A protein surface that mixes greasy side chains with charged ones poses a chemical problem: a binder must cover the nonpolar parts closely while giving any polar group it buries a partner to replace lost water. Here the surface belongs to a ferredoxin:thioredoxin reductase from unclassified Planctomycetota, possibly a single domain of it, and the binder is a 117-residue nanobody.

Target sequence: MKEAIAGTDSKKRSLDLVEREVRERLEKWVAGTPYRFNPETSIVDTIIRGIAIRKIKAGDEYCPCRVLTGDVKKDARVVCPCVFSRAEIENDGICLCHLFVGPNYKG

Starting nanobody: DVQLVESGGGVVQPGGSLRLSCVASGYTSSITYAGWYRQAPGKEREKVAHIIPFNPIGYADSAKGRFTISRDESKNTVYLQMNSLRPEDTAAYYCRAISRRRSRDYWGQGTLVTVSS

Predicted starting complex, target first:
């Protein structure tokens, strides 16, 4: 089936919308934790966009810094915030993809 | 500990190209962020590009379309390919790495890029 190709504008609007939805969801999640987004906003922007691209291409908000296996049940563990994030932040002060940091992060 | 050594800077004419390299040594297995930064005389250091594991990449607006960050994991090396260089790109260029363990920042000593006719 050939898709309509008329809209790079249409595809860009879709990515921007998904990116906004991802950011809003993660803002709500992080507000319920002692953690916060990385104060380096360019890193946060990069990772949020990466999650949005994964939602569009792979069907869910997968962490862009984790390898997908193609098995939906295994990959559910790496939907952002992945099952590893809390332990990583507690142990290291920052999660693998640098999106979330602990309360004492800044050096 | 981690040491970063930049190379590849030099003098180039406007429109020219340079490839910067940043070789990491020491305990590199915990590095999860690498970036290139620059500082022109009298200005604050600014980010040029960064790369995060499994290839999320960000660029400053001034670098988009002209500069490319990449890495070679087997050599513990991060590159900055700089094309279409302009006099405004004249600066000391610094490599930065972040070790996730204890959130440690590492910086190289810098390599000088001069773009002049």
């Amino acid at each position: 089936m050939k898709e309509a190709i008329a809209g790079t504008d249409s595809k860009k609007r879709s990515l921007d919308l998904v990116e906004r939805e991802v950011r809003e969801r993660l803002e709500k999640w992080v507000a319920g934790t002692p953690y916060r987004f990385n104060p380096e906003t360019s890193i946060v922007d990069t990772i949020i966009r990466g999650i949005a691209i994964r939602k569009i291409k792979a069907g869910d908000e997968y962490c862009p810094c984790r390898v997908l296996t193609g098995d939906v049940k295994k990959d559910a563990r790496v939907v952002c915030p992945c099952v590893f994030s809390r332990a990583e932040i507690e142990n290291d002060g920052i999660c693998l993809c640098h999106l979330f940091v602990g309360p004492n992060y800044k050096g | 500990d981690v040491q970063l050594v930049e190379s590849g800077g030099g003098v180039v004419q406007p429109g020219g190209s340079l490839r910067l390299s940043c070789v990491a040594s020491g305990y590199t297995s915990s590095i999860t962020y690498a970036g290139w930064y620059r500082q022109a005389p009298g200005k604050e250091r600014e980010k040029v590009a960064h790369i995060i594991p499994f290839n999320p990449i960000g660029y400053a607006d001034s670098a988009k379309g002209r500069f490319t960050i990449s890495r070679d994991e087997s050599k513990n090396t991060v590159y900055l390919q700089m094309n279409s260089l302009r006099p405004e790109d004249t600066a000391a260029y610094y490599c930065r790495a972040i070790s996730r363990r204890r959130s440690r920042d590492y910086w190289g000593q810098g390599t000088l890029v001069t773009v002049s006719s």

Residues are numbered sequentially along each chain, not by an antibody scheme. The target site comprises a helical face (Ser42, Ile43, Thr46, Ile47) beside Glu40, a loop from Pro64 to Val67, and a stretch running from Glu88 and Asp92 to His98, with Tyr105 nearby.

Every structure and every effect on binding described here is computed, and none is measured. Each trial makes substitutions in the nanobody and is compared with the parent sequence, the best design so far, which is replaced only when a variant ranks higher.

Problem. What does Phe54Ile do in CDR2, the second binding loop?

Solution. It ranks about level with the parent sequence and is not kept. Phe54 lies against the target's Cys65 and Val67, whereas isoleucine touches Cys65 and Arg66. An aromatic ring appears dispensable for covering this loop.

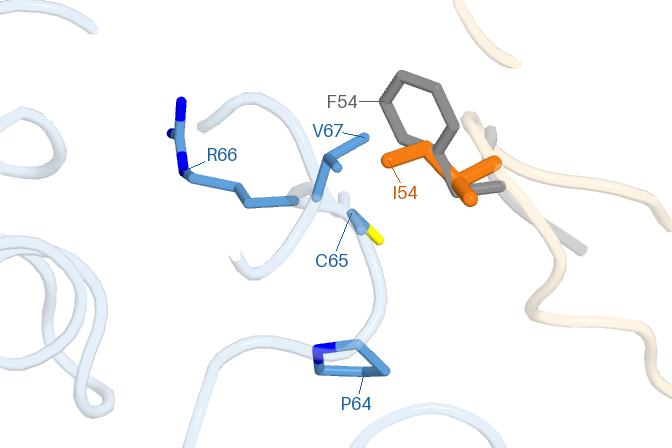
Phe54Ile beside target Pro64 to Val67, with the old side chain gray, the new one orange and target residues blue. The close-ups each come from a single predicted structure, whose polar contacts are dashed; the text counts only contacts that most of the models share.

Problem. How does Arg100Val, in CDR3, compare?

Solution. The variant ranks lower. Arg100 runs along the target's Glu88, Asp92, Ile94 and Leu96 and forms a salt bridge with Asp92. The valine variant cannot be placed reliably, but a short, neutral side chain presumably lacks both the reach and the charge for this job.

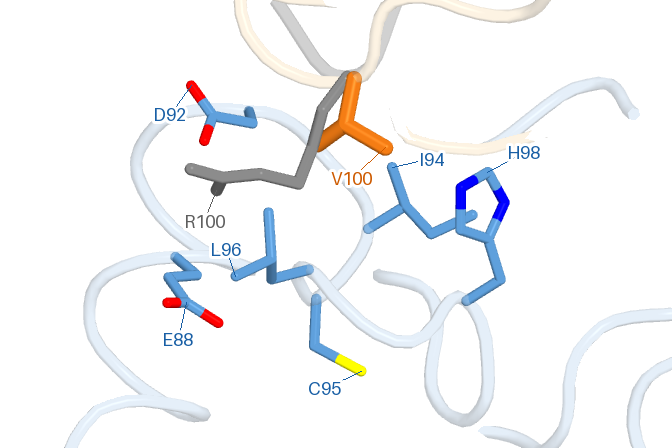
Arg100Val with target Glu88, Asp92, Ile94 and Leu96.

Problem. What follows from Tyr33Ser + Arg100Tyr, in CDR1 and CDR3?

Solution. The pair is computed to be strongly unfavorable, and its binding geometry is uncertain. Serine removes the ring that rests on target Ile43 and His98, while tyrosine at 100 gives up the charge that pairs with target Asp92. Either loss could matter, and this trial cannot separate them.

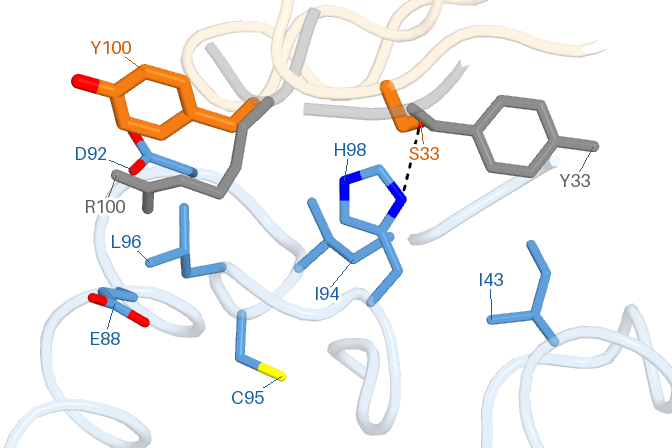
Tyr33Ser + Arg100Tyr with target Ile43, Asp92, Leu96 and His98.

Problem. Does Arg101Lys, in CDR3, change the ranking?

Solution. The ranking hardly moves, so Arg101 stays. Lysine retains the salt bridge to target Asp92 and also lies against that residue, while the nanobody's His50 settles against target Thr46. Either positive side chain seems to serve.

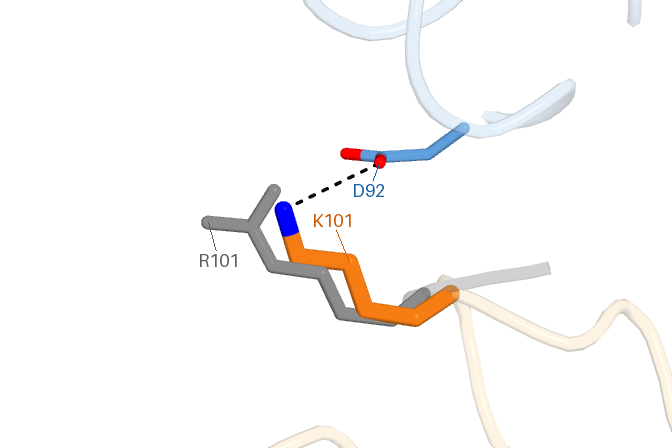
Arg101Lys next to target Asp92.

Problem. What is the effect of Tyr33Asp?

Solution. This variant ranks far lower, and no dependable model of its complex emerges. Because the substitution stands alone, it shows how sensitive position 33 is. A likely explanation is that aspartate cannot cover target Ile43 and His98 as the ring does, and brings a negative charge near nonpolar surface and target Glu40.

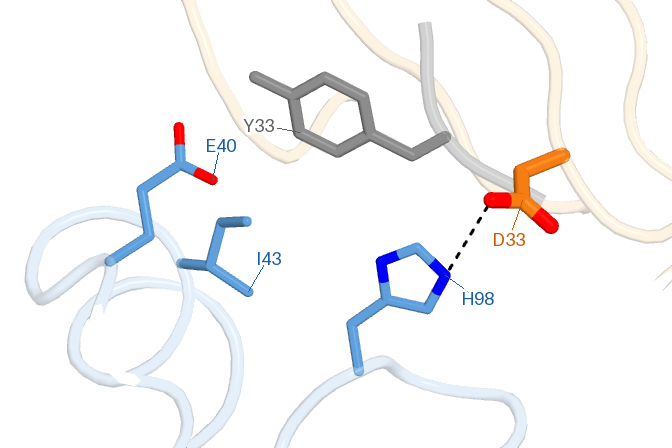
Tyr33Asp with target Glu40, Ile43 and His98.

Problem. How does Pro56Ile fare in CDR2?

Solution. It is computed to be unfavorable. Pro56 nestles against the target's Ile47, Pro64 and Cys65. Isoleucine is also nonpolar, but it is longer and may fit that space poorly; with the variant's placement in doubt, this remains a guess.

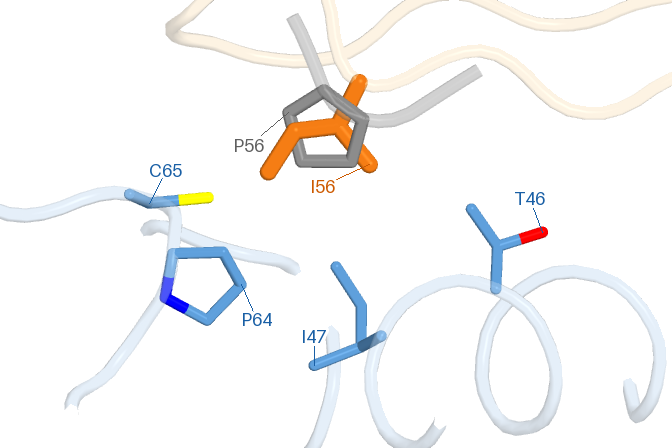
Pro56Ile among target Thr46, Ile47, Pro64 and Cys65.

Problem. Where does Phe54Tyr + Pro56Val rank?

Solution. It ranks higher and becomes the parent sequence. Tyr54 keeps phenylalanine's contacts with target Cys65 and Val67, and Val56 holds target Pro64 and Cys65 while letting go of Ile47. Elsewhere, the nanobody's Pro53 gains contact with target Leu96, although its Arg96 comes near the like-charged target Lys106.

The loop may be seated better as a whole, but neither substitution can be credited alone. Proline is evidently not required at 56.

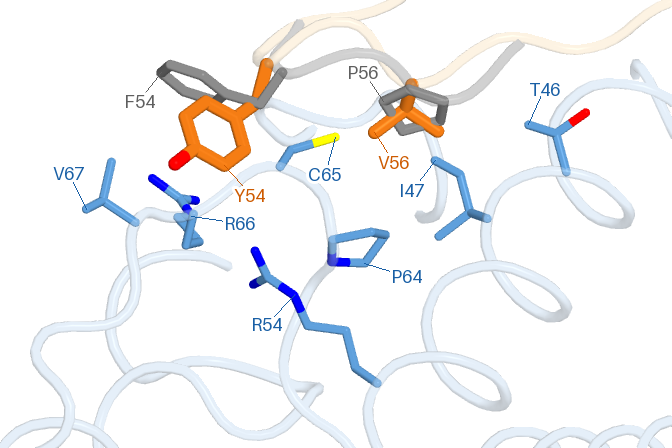
Phe54Tyr + Pro56Val with target Ile47 and Pro64 to Val67.

Problem. What happens with Gly58Thr + Ile98Arg, in CDR2 and CDR3?

Solution. The design ranks much lower and has no trustworthy bound structure. In the parent sequence, Gly58 only grazes target Thr46, and Ile98 leans on target His98. Threonine could crowd the helix, or arginine could put a long, charged group where a compact nonpolar one fits. Their shares of the loss are unknown.

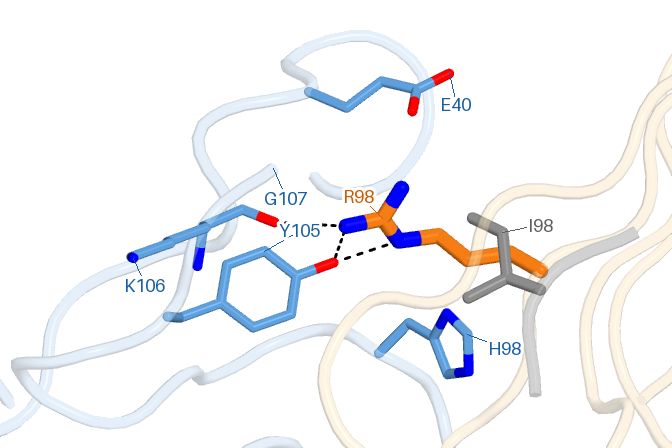
Ile98Arg with target Glu40, His98, Tyr105 and Lys106.

Problem. What does Tyr54Leu do?

Solution. The substitution is computed to be favorable and is carried forward with Val56. Leucine keeps tyrosine's contacts with target Cys65 and Val67 and adds Arg66. Its branched end may follow this loop more closely than a flat ring does. Shape seems to count, since isoleucine, of the same size, missed Val67 and brought no gain in the starting design.

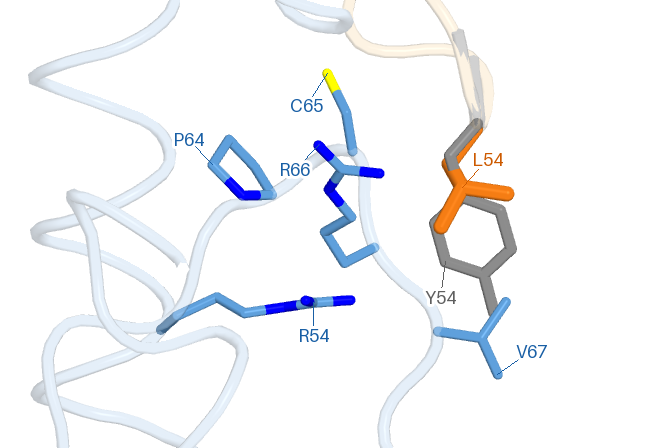
Tyr54Leu with target Arg54 and Pro64 to Val67.

Problem. How does Arg100Lys compare with the parent sequence?

Solution. The two rank about equally, and arginine remains. Lysine preserves the salt bridge with target Asp92 and the contacts with Glu88 and Leu96, losing only Ile94. Set beside the valine result, this suggests that the site wants a long hydrocarbon stem with a positive tip.

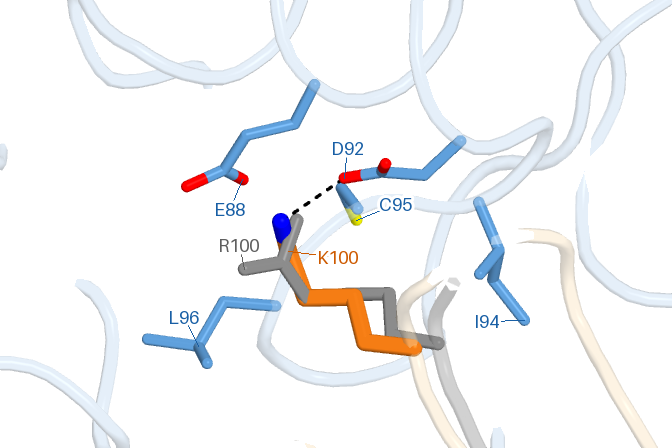
Arg100Lys with target Glu88, Asp92, Ile94 and Leu96.

Problem. What comes of Ile52Val + Ile98Asn, in CDR2 and CDR3?

Solution. Together they are computed to be highly unfavorable. Ile52 sits against target Cys97, whereas the shorter valine only brushes Ile47, Cys65 and Cys97. The nanobody's Asn98 still meets target His98, but with a polar amide in place of hydrocarbon. Looser packing at 52, added polarity at 98, or both may be responsible.

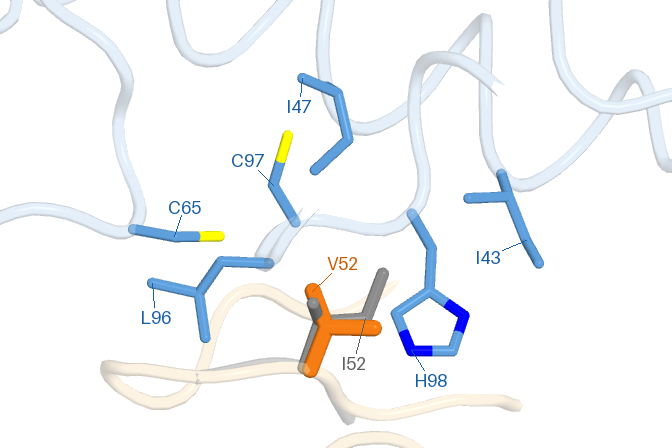
Ile52Val with target Ile47, Cys65, Cys97 and His98.

Problem. What is the result of Ser103Ala, in CDR3?

Solution. The rank is essentially unchanged, and serine is retained. Ser103 hydrogen-bonds to the backbone of target Asp92 and touches Tyr105. Alanine makes a backbone-to-backbone hydrogen bond with Asp92 and touches Ile94 as well as Tyr105, so the hydroxyl appears optional.

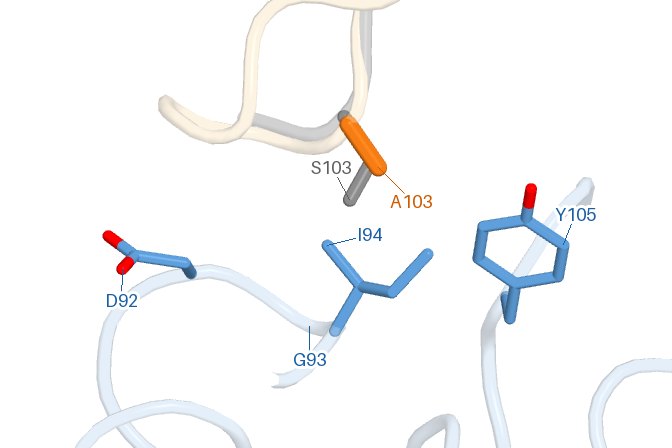
Ser103Ala with target Asp92, Gly93, Ile94 and Tyr105.

Problem. How does Ile52Leu fare?

Solution. It ranks higher, joining Leu54 and Val56 in the parent sequence. Contact shifts from target Cys97 to Ile47 and His98. Leucine branches one carbon farther from the backbone than isoleucine, which plausibly lets the same amount of hydrocarbon span the gap between the target's helix and its histidine-bearing loop.

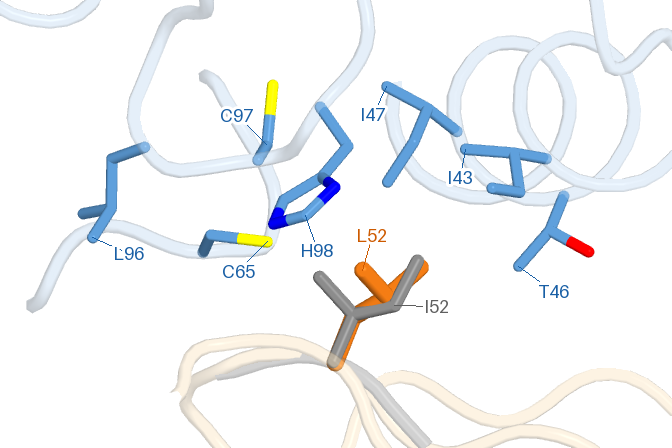
Ile52Leu with target Ile43, Ile47, Cys97 and His98.

Problem. With Leu52 in place, what does Arg100Lys do?

Solution. Again it is computed to be about neutral and is not adopted. Arginine now touches target Asp92, Ile94 and Leu96; lysine trades Ile94 for Glu88. Both form the salt bridge to Asp92, which supports the idea that charge and reach matter more than the exact end group.

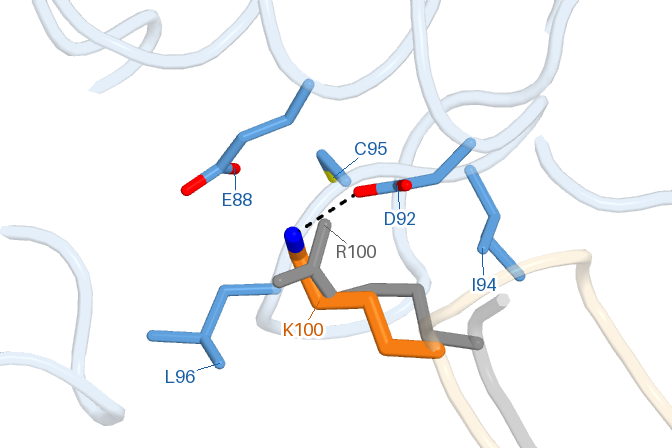
Arg100Lys in the Leu52 design, with target Glu88, Asp92, Ile94 and Leu96.

Problem. Where does His50Tyr + Arg100Asn, in CDR2 and CDR3, stand?

Solution. It ranks far below the parent sequence. His50 lies along target Ser42, Ile43 and Thr46 and hydrogen-bonds to Thr46, but Tyr50 instead meets target His98. Asn100 has no salt bridge to target Asp92 and makes a backbone hydrogen bond with target Arg66. Such different partners suggest that the nanobody has shifted on the surface, though which substitution drives this is unresolved.

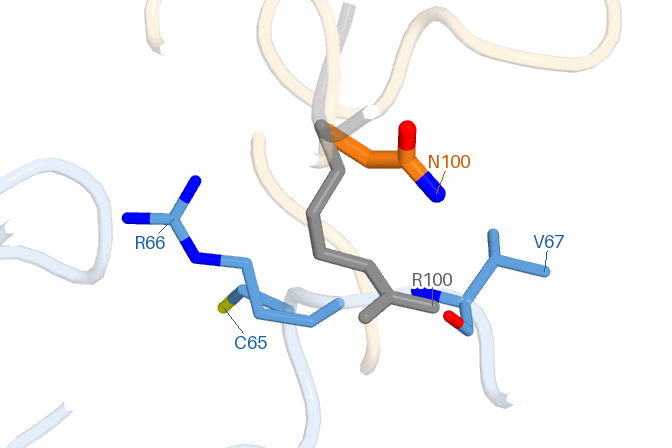
Arg100Asn near target Cys65, Arg66 and Val67, with the old binder laid onto the new pose.

Problem. What is the effect of Pro53Trp + Val56Met, both in CDR2?

Solution. The combination is computed to be unfavorable. Tryptophan, for all its bulk, touches the same target residues as proline, Cys65 and Leu96. Methionine keeps target Pro64 and reaches Thr46 and Ile47 but leaves Cys65, while the nanobody's Leu52 slides from target Ile47 to Ile43. One or both larger side chains may disturb a loop that already fits.

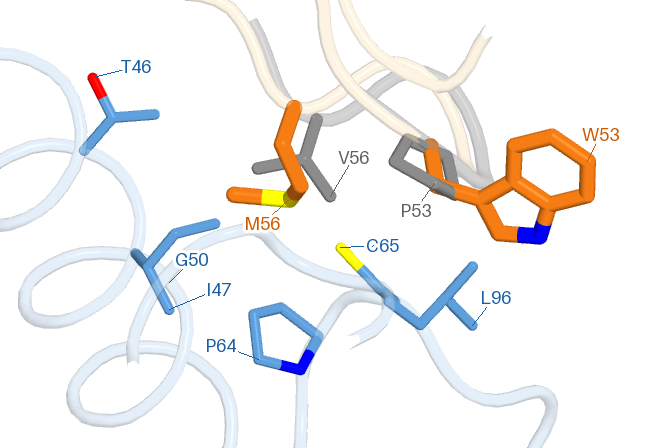
Pro53Trp + Val56Met with target Thr46, Ile47, Pro64, Cys65 and Leu96.

Problem. How does Thr32Gln + His50Tyr, in CDR1 and CDR2, compare?

Solution. The variant ranks much lower, and its position on the target is unclear. It replaces two hydrogen-bonding residues: Thr32, paired with target His98, and His50, paired with target Thr46. Longer side chains may overshoot these partners. Both trials containing Tyr50 lose heavily, which casts suspicion on it, but neither tests it alone.

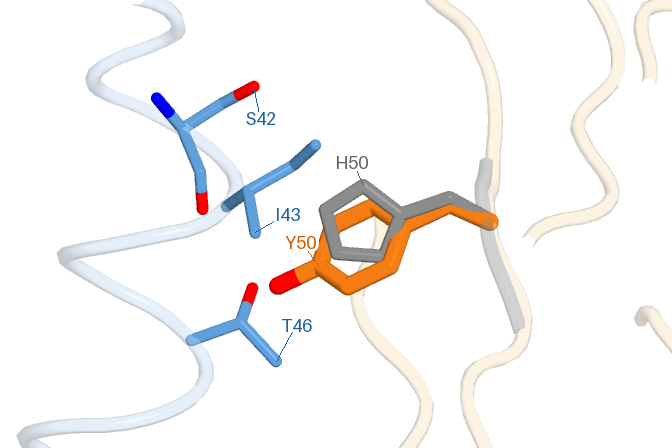
His50Tyr by target Ser42, Ile43 and Thr46, with the variant laid onto the earlier design's pose.

Problem. What follows from Tyr33His + Leu54Pro?

Solution. A large drop in rank results. His33 still touches target Ile43 and His98, but Pro54 holds only target Cys65, giving up Arg66 and Val67. The nanobody's Leu52 loses target Ile47 and its Pro53 loses target Cys65 and Leu96, while its framework Tyr37 gains a hydrogen bond to target Glu40.

A second consecutive proline may distort CDR2, although the smaller, more polar ring at 33 could also contribute.

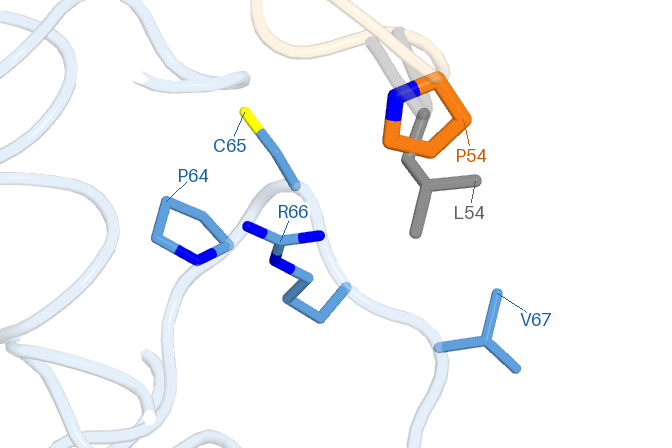
Leu54Pro beside target Pro64, Cys65, Arg66 and Val67.

Problem. What does Leu52Ile + Ser103Thr do?

Solution. It ranks lower, so the parent sequence stands. Ile52 keeps target Ile47 but exchanges His98 for Cys97. Thr103 reproduces serine's hydrogen bond to the target's Asp92 backbone and its contact with Tyr105. Since Ile52Leu alone was favorable, reversing it is the likelier cause, though a cost from threonine is not excluded.

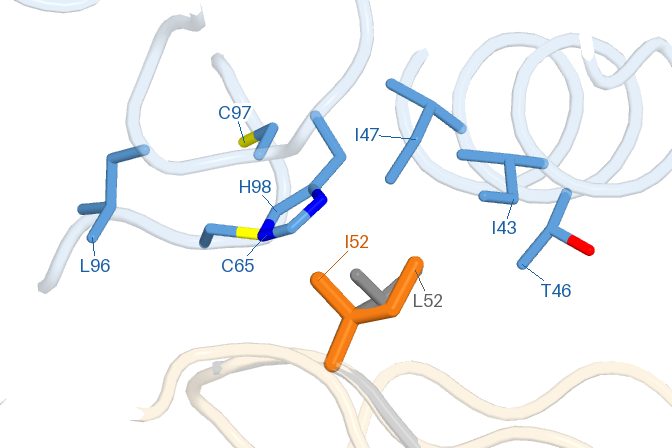
Leu52Ile with target Ile43, Ile47, Cys97 and His98.

The best design overall differs from the start by Ile52Leu + Phe54Leu + Pro56Val, all in CDR2. It ranks far higher than the starting nanobody, and its interface is predicted with confidence.

Final nanobody: DVQLVESGGGVVQPGGSLRLSCVASGYTSSITYAGWYRQAPGKEREKVAHILPLNVIGYADSAKGRFTISRDESKNTVYLQMNSLRPEDTAAYYCRAISRRRSRDYWGQGTLVTVSS

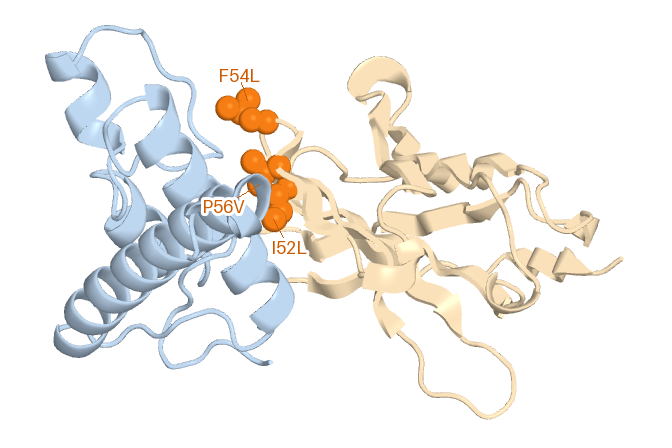
The whole final complex, with the target pale blue, the binder pale orange and side chains that differ from the start as orange spheres.

For this target, the predictions favor a CDR2 of closely fitted, modestly sized nonpolar side chains. Leu52 spans target Ile47 and His98, Pro53 meets target Cys65 and Leu96, Leu54 follows target Cys65 to Val67, and Val56 covers target Pro64 and Cys65. The evidence is most direct for the two leucines, each tested singly.

Around this core, the modelled interface surrounds target His98 with the nanobody's Tyr33, Ile98 and hydrogen-bonding Thr32, and sets His50 against the target helix at Thr46. Position 100 calls for a long, positive side chain, arginine or lysine, to pair with target Asp92, and 103 accepts serine or alanine. The nanobody's Arg96 forms a salt bridge with target Glu40 and its Lys47 a hydrogen bond with target Ser42, though neither is tested by substitution.

The predictions argue against aspartate at 33, valine at 100 and isoleucine at 56. With less certainty, because the substitutions come in pairs, they also disfavor tyrosine at 50, valine at 52, bulky residues at 53 and 56, proline at 54, and polar or charged residues at 98.